Engineer: Which surface of the target does the binder cover?

Analyst: An exposed strand edge and the hydrophobic side chains beside it, on a ubiquitin-like domain-containing protein from Saliceae. Every structure and outcome here is a computer prediction, with no laboratory measurement behind it.

Engineer: The target sequence is MQVKISFNDKELEVEVEENATVLGLKQRLHDKFSLQPLAQELEFDGFILQNHGKTLRSYHIGNNAKIVLRELFGISIHVVKQDKDGEPPHNFKIGRNIKKNKINSP

The starting binder, our current lead, is SKEQKKYIKEIRKYYKEENGKKMLIINIGIAAPKSEEEIEKTLELFDKNLKEIEKDIIKFAKEEGNNDVEEIKKEIEEIKEEFAEFLKENSQ

Predicted starting complex, target first:
Amino acid sequence: MQVKISFNDKELEVEVEENATVLGLKQRLHDKFSLQPLAQELEFDGFILQNHGKTLRSYHIGNNAKIVLRELFGISIHVVKQDKDGEPPHNFKIGRNIKKNKINSP
Amino acid sequence: SKEQKKYIKEIRKYYKEENGKKMLIINIGIAAPKSEEEIEKTLELFDKNLKEIEKDIIKFAKEEGNNDVEEIKKEIEEIKEEFAEFLKENSQ
């Protein structure tokens, strides 16, 4: 069956098995948009497809269904006591990592 | 809230201890905005959540003997500015 993937105001038709899982769809989209499945959010009819092991059919996704794909950004904040004898103001380190998930082709 | 979940998808907070050092880790998942309006809303909601995260960091730091609240607030403001810059550079 075909599903229509909306991403950044672009639409792509994707062929999937009728018994395809959410993860299976995300893996096919991986090659198209250079997004790992963990950086993908899929929405159908207002519902987020959260369970990777469930089939698209279990979400009532049929032929020509419109699925919205969103990219997820990640932010990690780490608060660490620097060391036992750390100098003020360096007793704590607040680190952060803000990333856009991209996949380099091998 | 449900409206927040449209923009900020997940906030996970957890504590970890490694080699006698305590750590607070906060992971935030955010939908990539597609318009200037979505950028502004994302920044508004991020700032709201960051104020709550700031309280958690201050509490954690005080429990570990650090009372330098102003330095923590400065670091949090820097995170806000870095995130705003990141959104402007990586959204479209």

How do they fit together?

Analyst: The binder's second strand pairs with the target's strand from E71 to V79, while its helices cover target F73, I75, F92, I94 and I98.

Engineer: Binder E78, in the third helix, forms a salt bridge with target R96. With E78D, should we expect improvement?

Analyst: No, expect no meaningful change. The shorter aspartate hardly reaches R96, but binder E75 and E82 also pair with that arginine, probably making this bridge dispensable.

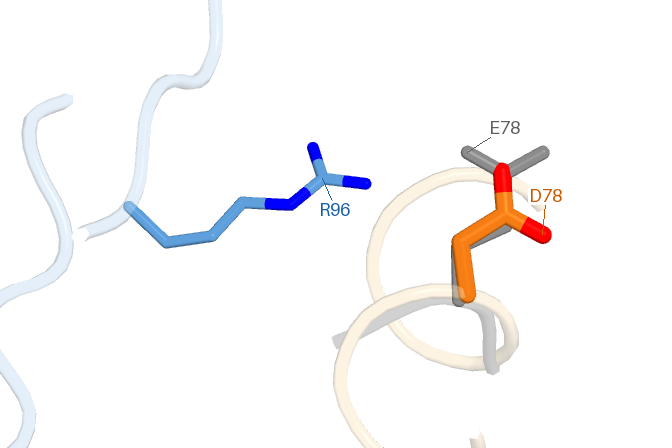
E78D beside target R96, with the old side chain gray, the new one orange and target residues blue. Each close-up shows one of several predicted models, with close polar atoms joined by dashes; the text goes by what most predictions agree on, which may be fewer bonds.

Engineer: Binder A32, in a loop, lies against target E71 and F73, and E82 bridges to target R96. Is A32S+E82I predicted to bind better or worse?

Analyst: Worse, with no reliable bound arrangement. Losing the bridge or adding polarity beside F73 could each be responsible.

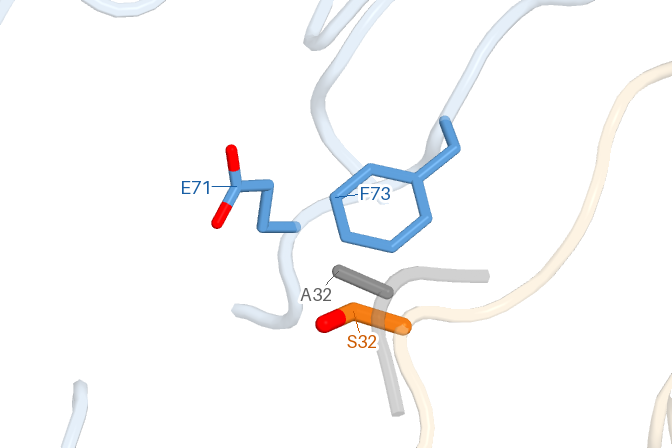
A32S with target E71 and F73.

Engineer: Binder F86 nestles among target F73, I98, K99 and K100. Is predicted binding preserved in F86Y?

Analyst: No, it's reduced, and the binder's placement becomes uncertain. The added hydroxyl may fit poorly in this largely greasy site.

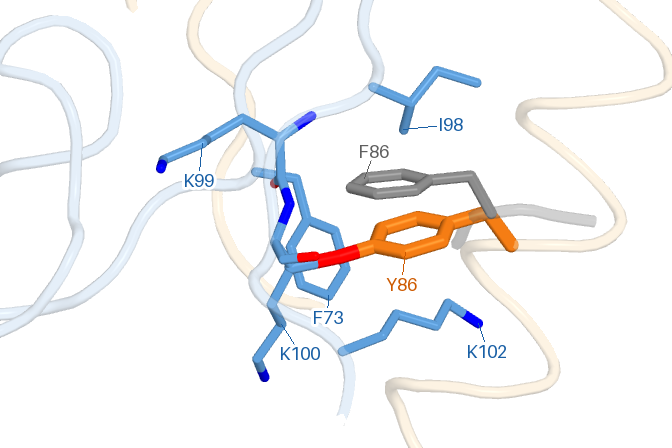
F86Y with target F73, I98, K99, K100 and K102.

Engineer: Binder K9, on the first strand, pairs with target E41 but sits near the positive R70. Should we expect K9Y to help?

Analyst: Yes, improvement is expected, and this becomes the current lead. Tyrosine rests against target L72, and binder N27 gains contact with target I103. Hydrophobic packing and relief from R70's repulsion plausibly outweigh the lost salt bridge.

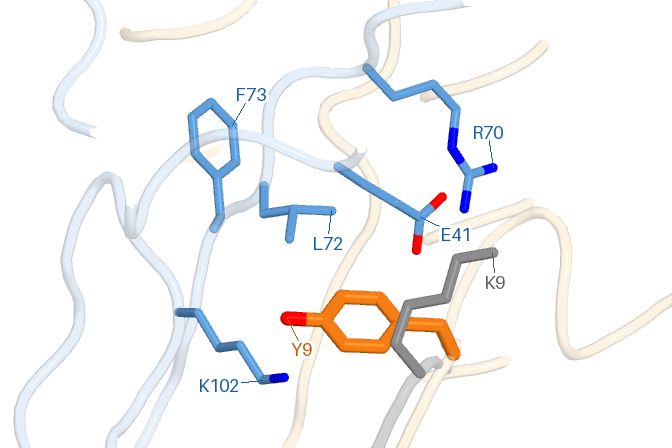
K9Y with target E41, R70, L72, F73 and K102.

Engineer: Binder A32 and F86 both touch target F73. Does A32L+F86D come out better or worse?

Analyst: Far worse in the prediction, with no dependable docking. Replacing an aromatic ring with a charge beside target F73 and I98 looks costly, though leucine may contribute.

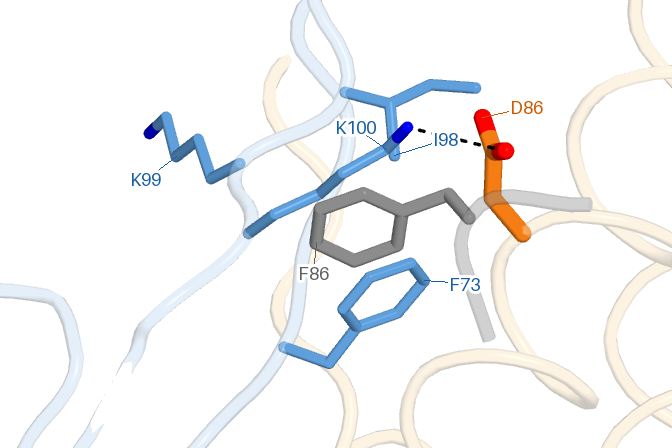
F86D with target F73, I98, K99 and K100.

Engineer: Binder F60, in the second helix, covers target V79 and F92, while A32 meets E71 and F73. Does A32S+F60M preserve predicted binding?

Analyst: No, it falls sharply, and no convincing complex emerges. Both mutants containing A32S decline, but neither separates it from its partner.

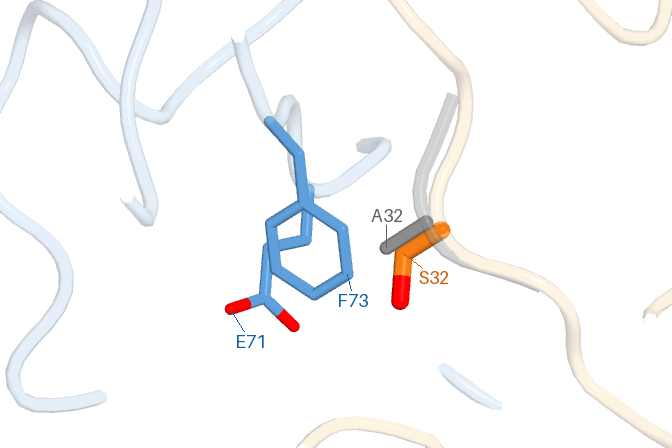
A32S, overlaid on the current lead's pose, with target E71 and F73.

Engineer: Binder N66 touches target F92. Should we expect a gain from N66A?

Analyst: No, expect about the same, so the lead stays. Alanine still reaches F92, suggesting the amide adds little.

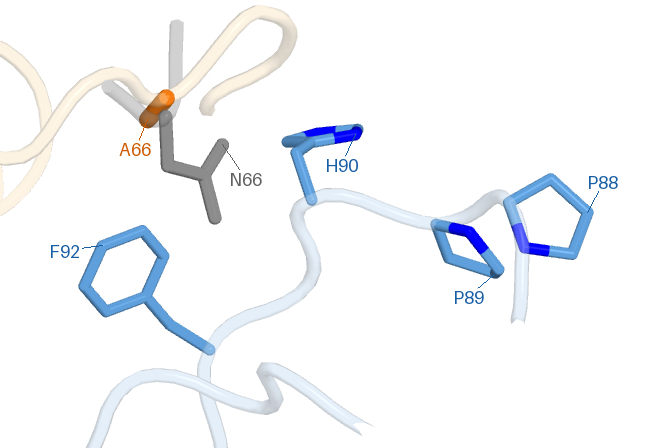
N66A with target P88, P89, H90 and F92.

Engineer: Binder A31 only grazes target R70, E71 and L72, and A32 makes a backbone hydrogen bond to E71. Is A31Q+A32K predicted to be better or worse?

Analyst: Better, and both substitutions join the current lead. Q31 hydrogen-bonds to target E41. K32 keeps the backbone bond and the F73 contact while adding a salt bridge to E71. Both longer side chains find acidic partners, so either could explain the gain.

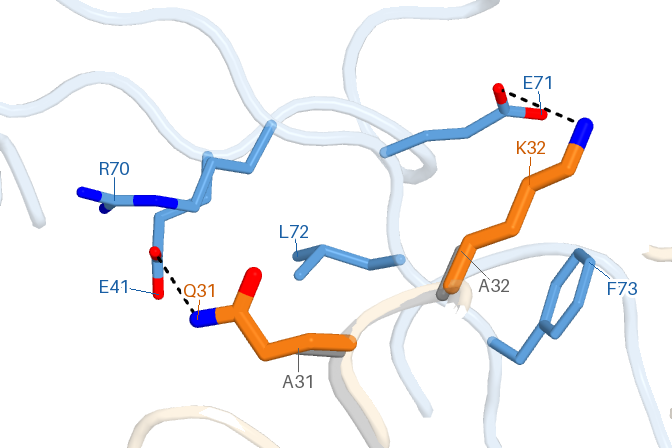
A31Q+A32K with target E41, R70, E71, L72 and F73.

Engineer: On the pairing strand, binder N27 hydrogen-bonds to target S76 and touches I103, while G29 skims F73. Is predicted binding preserved in N27V+G29A?

Analyst: No, it's greatly reduced, leaving no trustworthy pose. Valine cannot make asparagine's side-chain hydrogen bond, though this pair alone cannot assign blame.

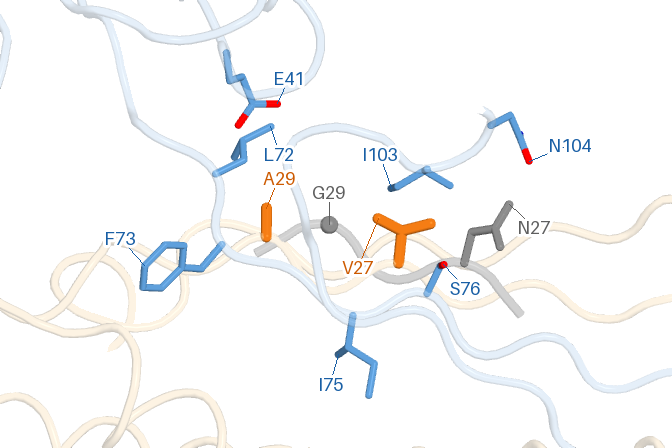
N27V+G29A with target E41, L72, F73, I75, S76, I103 and N104.

Engineer: Binder I30 bonds to target F73's backbone and touches F73 and G74, next to G29's faint contact. Should we expect G29A+I30V to improve things?

Analyst: Yes, a gain is expected, making this the current lead. A29 meets target K102, V30 keeps its hold on F73, and binder Y9 gains target E41, I48 and K102. The pair may let the strands settle more snugly. G29A is tolerated here, which casts suspicion on N27V in the previous mutant.

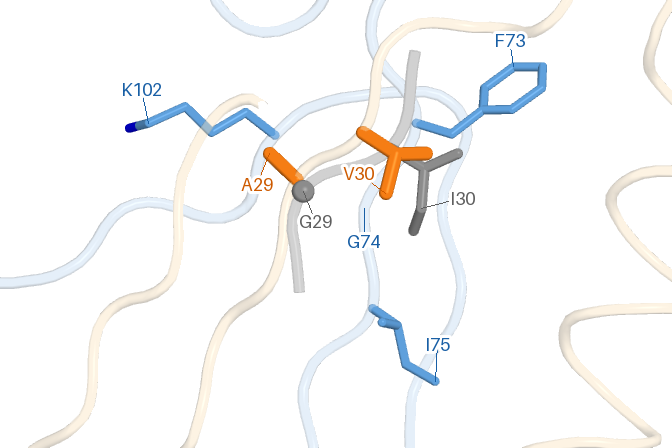
G29A+I30V with target F73, G74, I75 and K102.

Engineer: Binder R12 touches S105 in the target's tail, and A61 touches target F92. Is the forecast for R12E+A61K better or worse?

Analyst: Much worse. K61 reaches target V79 and V80's backbone, but E12 has no stable partner, and binder Y9, E10 and Y14 lose contacts with target K102 or S105. A loosened tail may outweigh the additions.

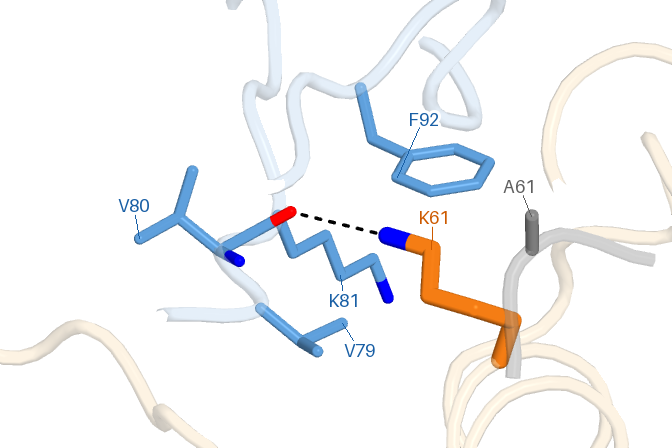
A61K with target V79, V80, K81 and F92.

Engineer: Binder K22 pairs through its backbone with target K81, and A61 sits against F92. Does K22H+A61F preserve predicted binding?

Analyst: Yes, essentially, and the lead stands. H22 adds a hydrogen bond to target D83, and F61 spreads across V79, K81 and F92. Two contacts with target N104 and S105 disappear, perhaps offsetting those gains.

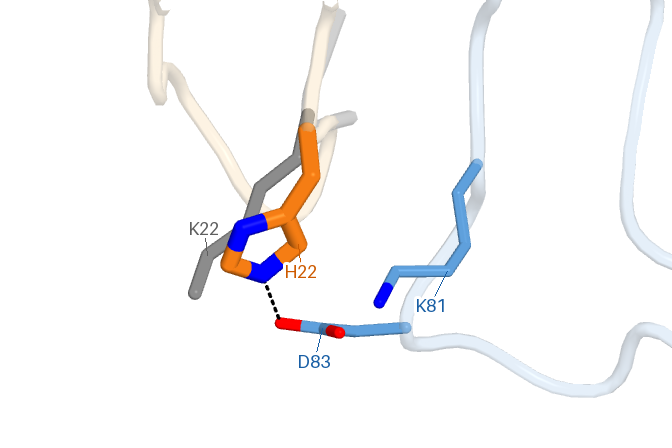
K22H with target K81 and D83.

Engineer: Binder Y9 now touches target E41, I48, Q50, L72 and K102, and N27 hydrogen-bonds to S76, N104 and S105. Should we expect improvement from Y9R+N27Q?

Analyst: No, expect a steep decline. R9 bridges to target E41 and keeps L72 but gives up the rest. Q27 touches target L38 and S76 without those hydrogen bonds. Both substitutions plausibly release the tail.

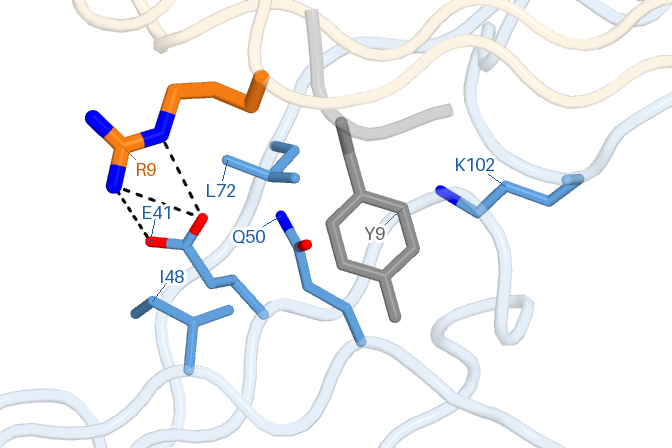
Y9R with target E41, I48, Q50, L72 and K102.

Engineer: Binder A61 contacts target F92, and F86 contacts F73, I98 and K100. Is A61G+F86I predicted to bind better or worse?

Analyst: Far worse, without a credible bound structure. Glycine may destabilize the helix, and isoleucine lacks phenylalanine's flat face; their effects cannot be separated.

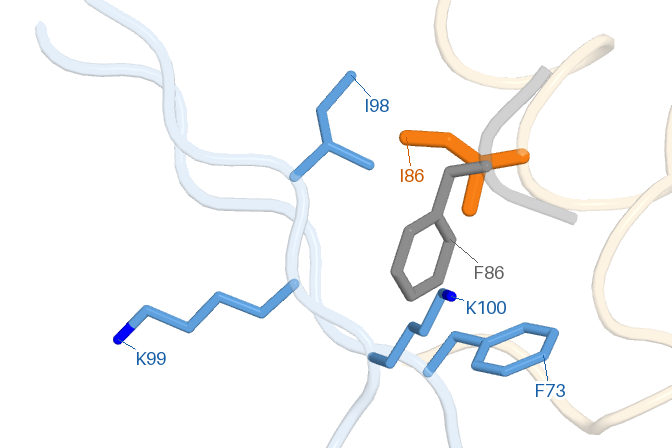
F86I with target F73, I98, K99 and K100.

Engineer: Binder Y14 lies on target S105 and P106, and N27 bonds to S76 and the tail. Is predicted binding preserved in Y14I+N27S?

Analyst: No, it drops substantially. I14 only brushes P106, S27 loses the hydrogen bonds, and binder Y9 and E10 let go of target K102. The smaller side chains seem unable to hold the tail.

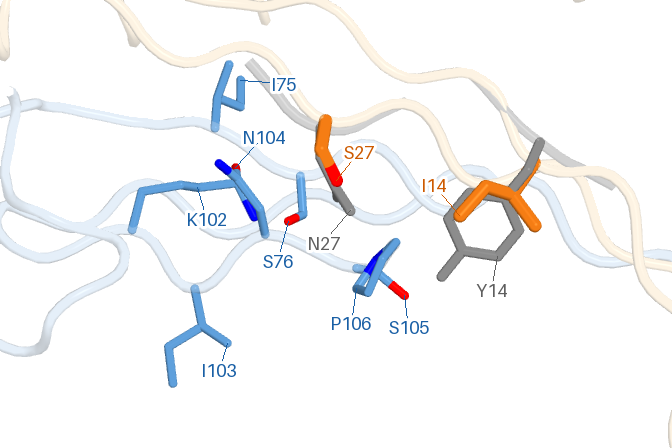
Y14I+N27S with target I75, S76, K102, I103, N104, S105 and P106.

Engineer: Binder M23 rests on target V80. Should we expect M23F to do better?

Analyst: No, expect little change, and the lead stays. Phenylalanine makes the same contact, so its ring apparently offers nothing extra.

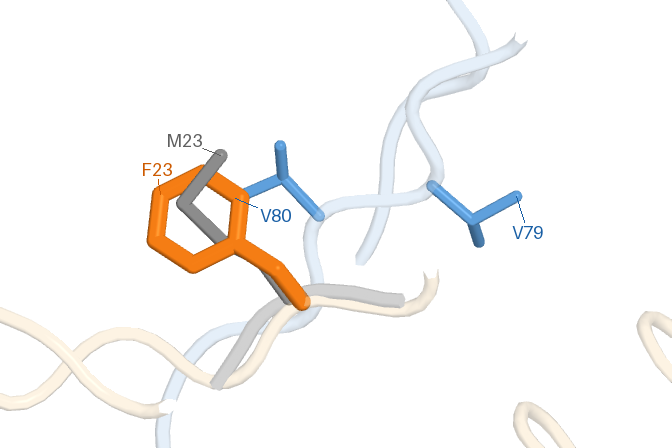
M23F with target V79 and V80.

Engineer: Binder L24 pairs with target V79's backbone, and K32 bridges to E71. Is L24F+K32R better or worse in the prediction?

Analyst: Far worse. Both positions keep their contacts, so local interactions don't explain it. Binder R12 and N27 lose contacts with the tail, but which substitution causes that is unclear.

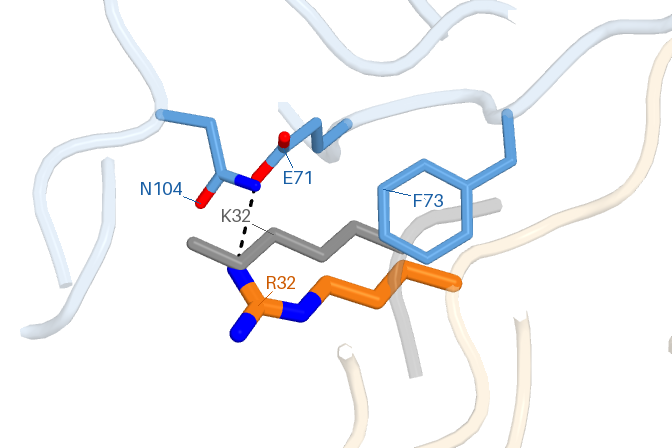
K32R with target E71, F73 and N104.

Engineer: Besides that bridge, binder K32 bonds to target E71's backbone and touches F73. Does K32E preserve predicted binding?

Analyst: No, it's heavily reduced. E32 retains only F73, and binder Y9 loses target E41, I48 and K102. Repulsion between E32 and target E71 probably pries open this end of the strand pairing.

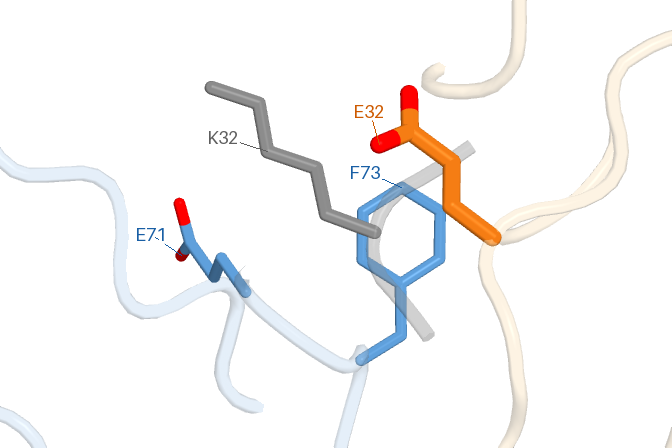
K32E with target E71 and F73.

Engineer: Which design comes out best overall?

Analyst: The one carrying K9Y+G29A+I30V+A31Q+A32K, predicted to bind far better than the start, with a confidently modelled interface. Its sequence is SKEQKKYIYEIRKYYKEENGKKMLIINIAVQKPKSEEEIEKTLELFDKNLKEIEKDIIKFAKEEGNNDVEEIKKEIEEIKEEFAEFLKENSQ

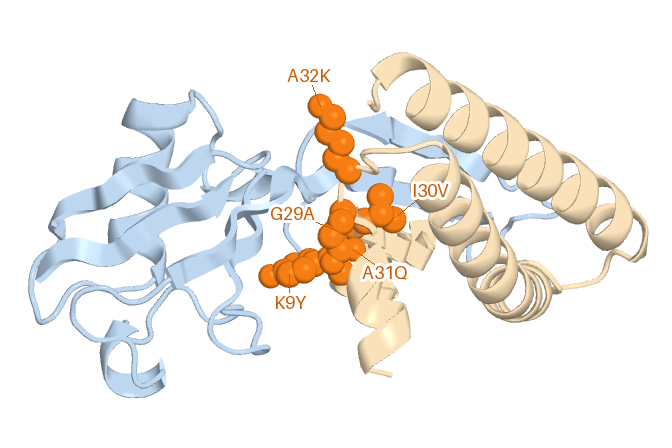
The final complex, with the target pale blue, the binder pale orange and side chains that differ from the start as orange spheres.

Engineer: What does this target want from a binder?

Analyst: The predictions favor a strand, binder positions 22 to 32, paired along target E71 to K81, with hydrophobic helix residues alongside. They prefer phenylalanine at binder 86, against target F73 and I98, and tyrosine at binder 9, against target I48 and L72.

Binder Q31 and K32 suit the target's acidic E41 and E71, and the compact A29 and V30 fit well, though each pair is supported only as a pair. Binder N27, with E10, R12 and Y14, appears to hold the target's tail; every mutant replacing N27 declines, always alongside another substitution.

Binder positions 23, 66 and 78 look tolerant of the substitutions tried. The predictions argue against an acid at binder 32, even an added hydroxyl on F86, and trading the tail contacts for extra ones near target V79 and F92.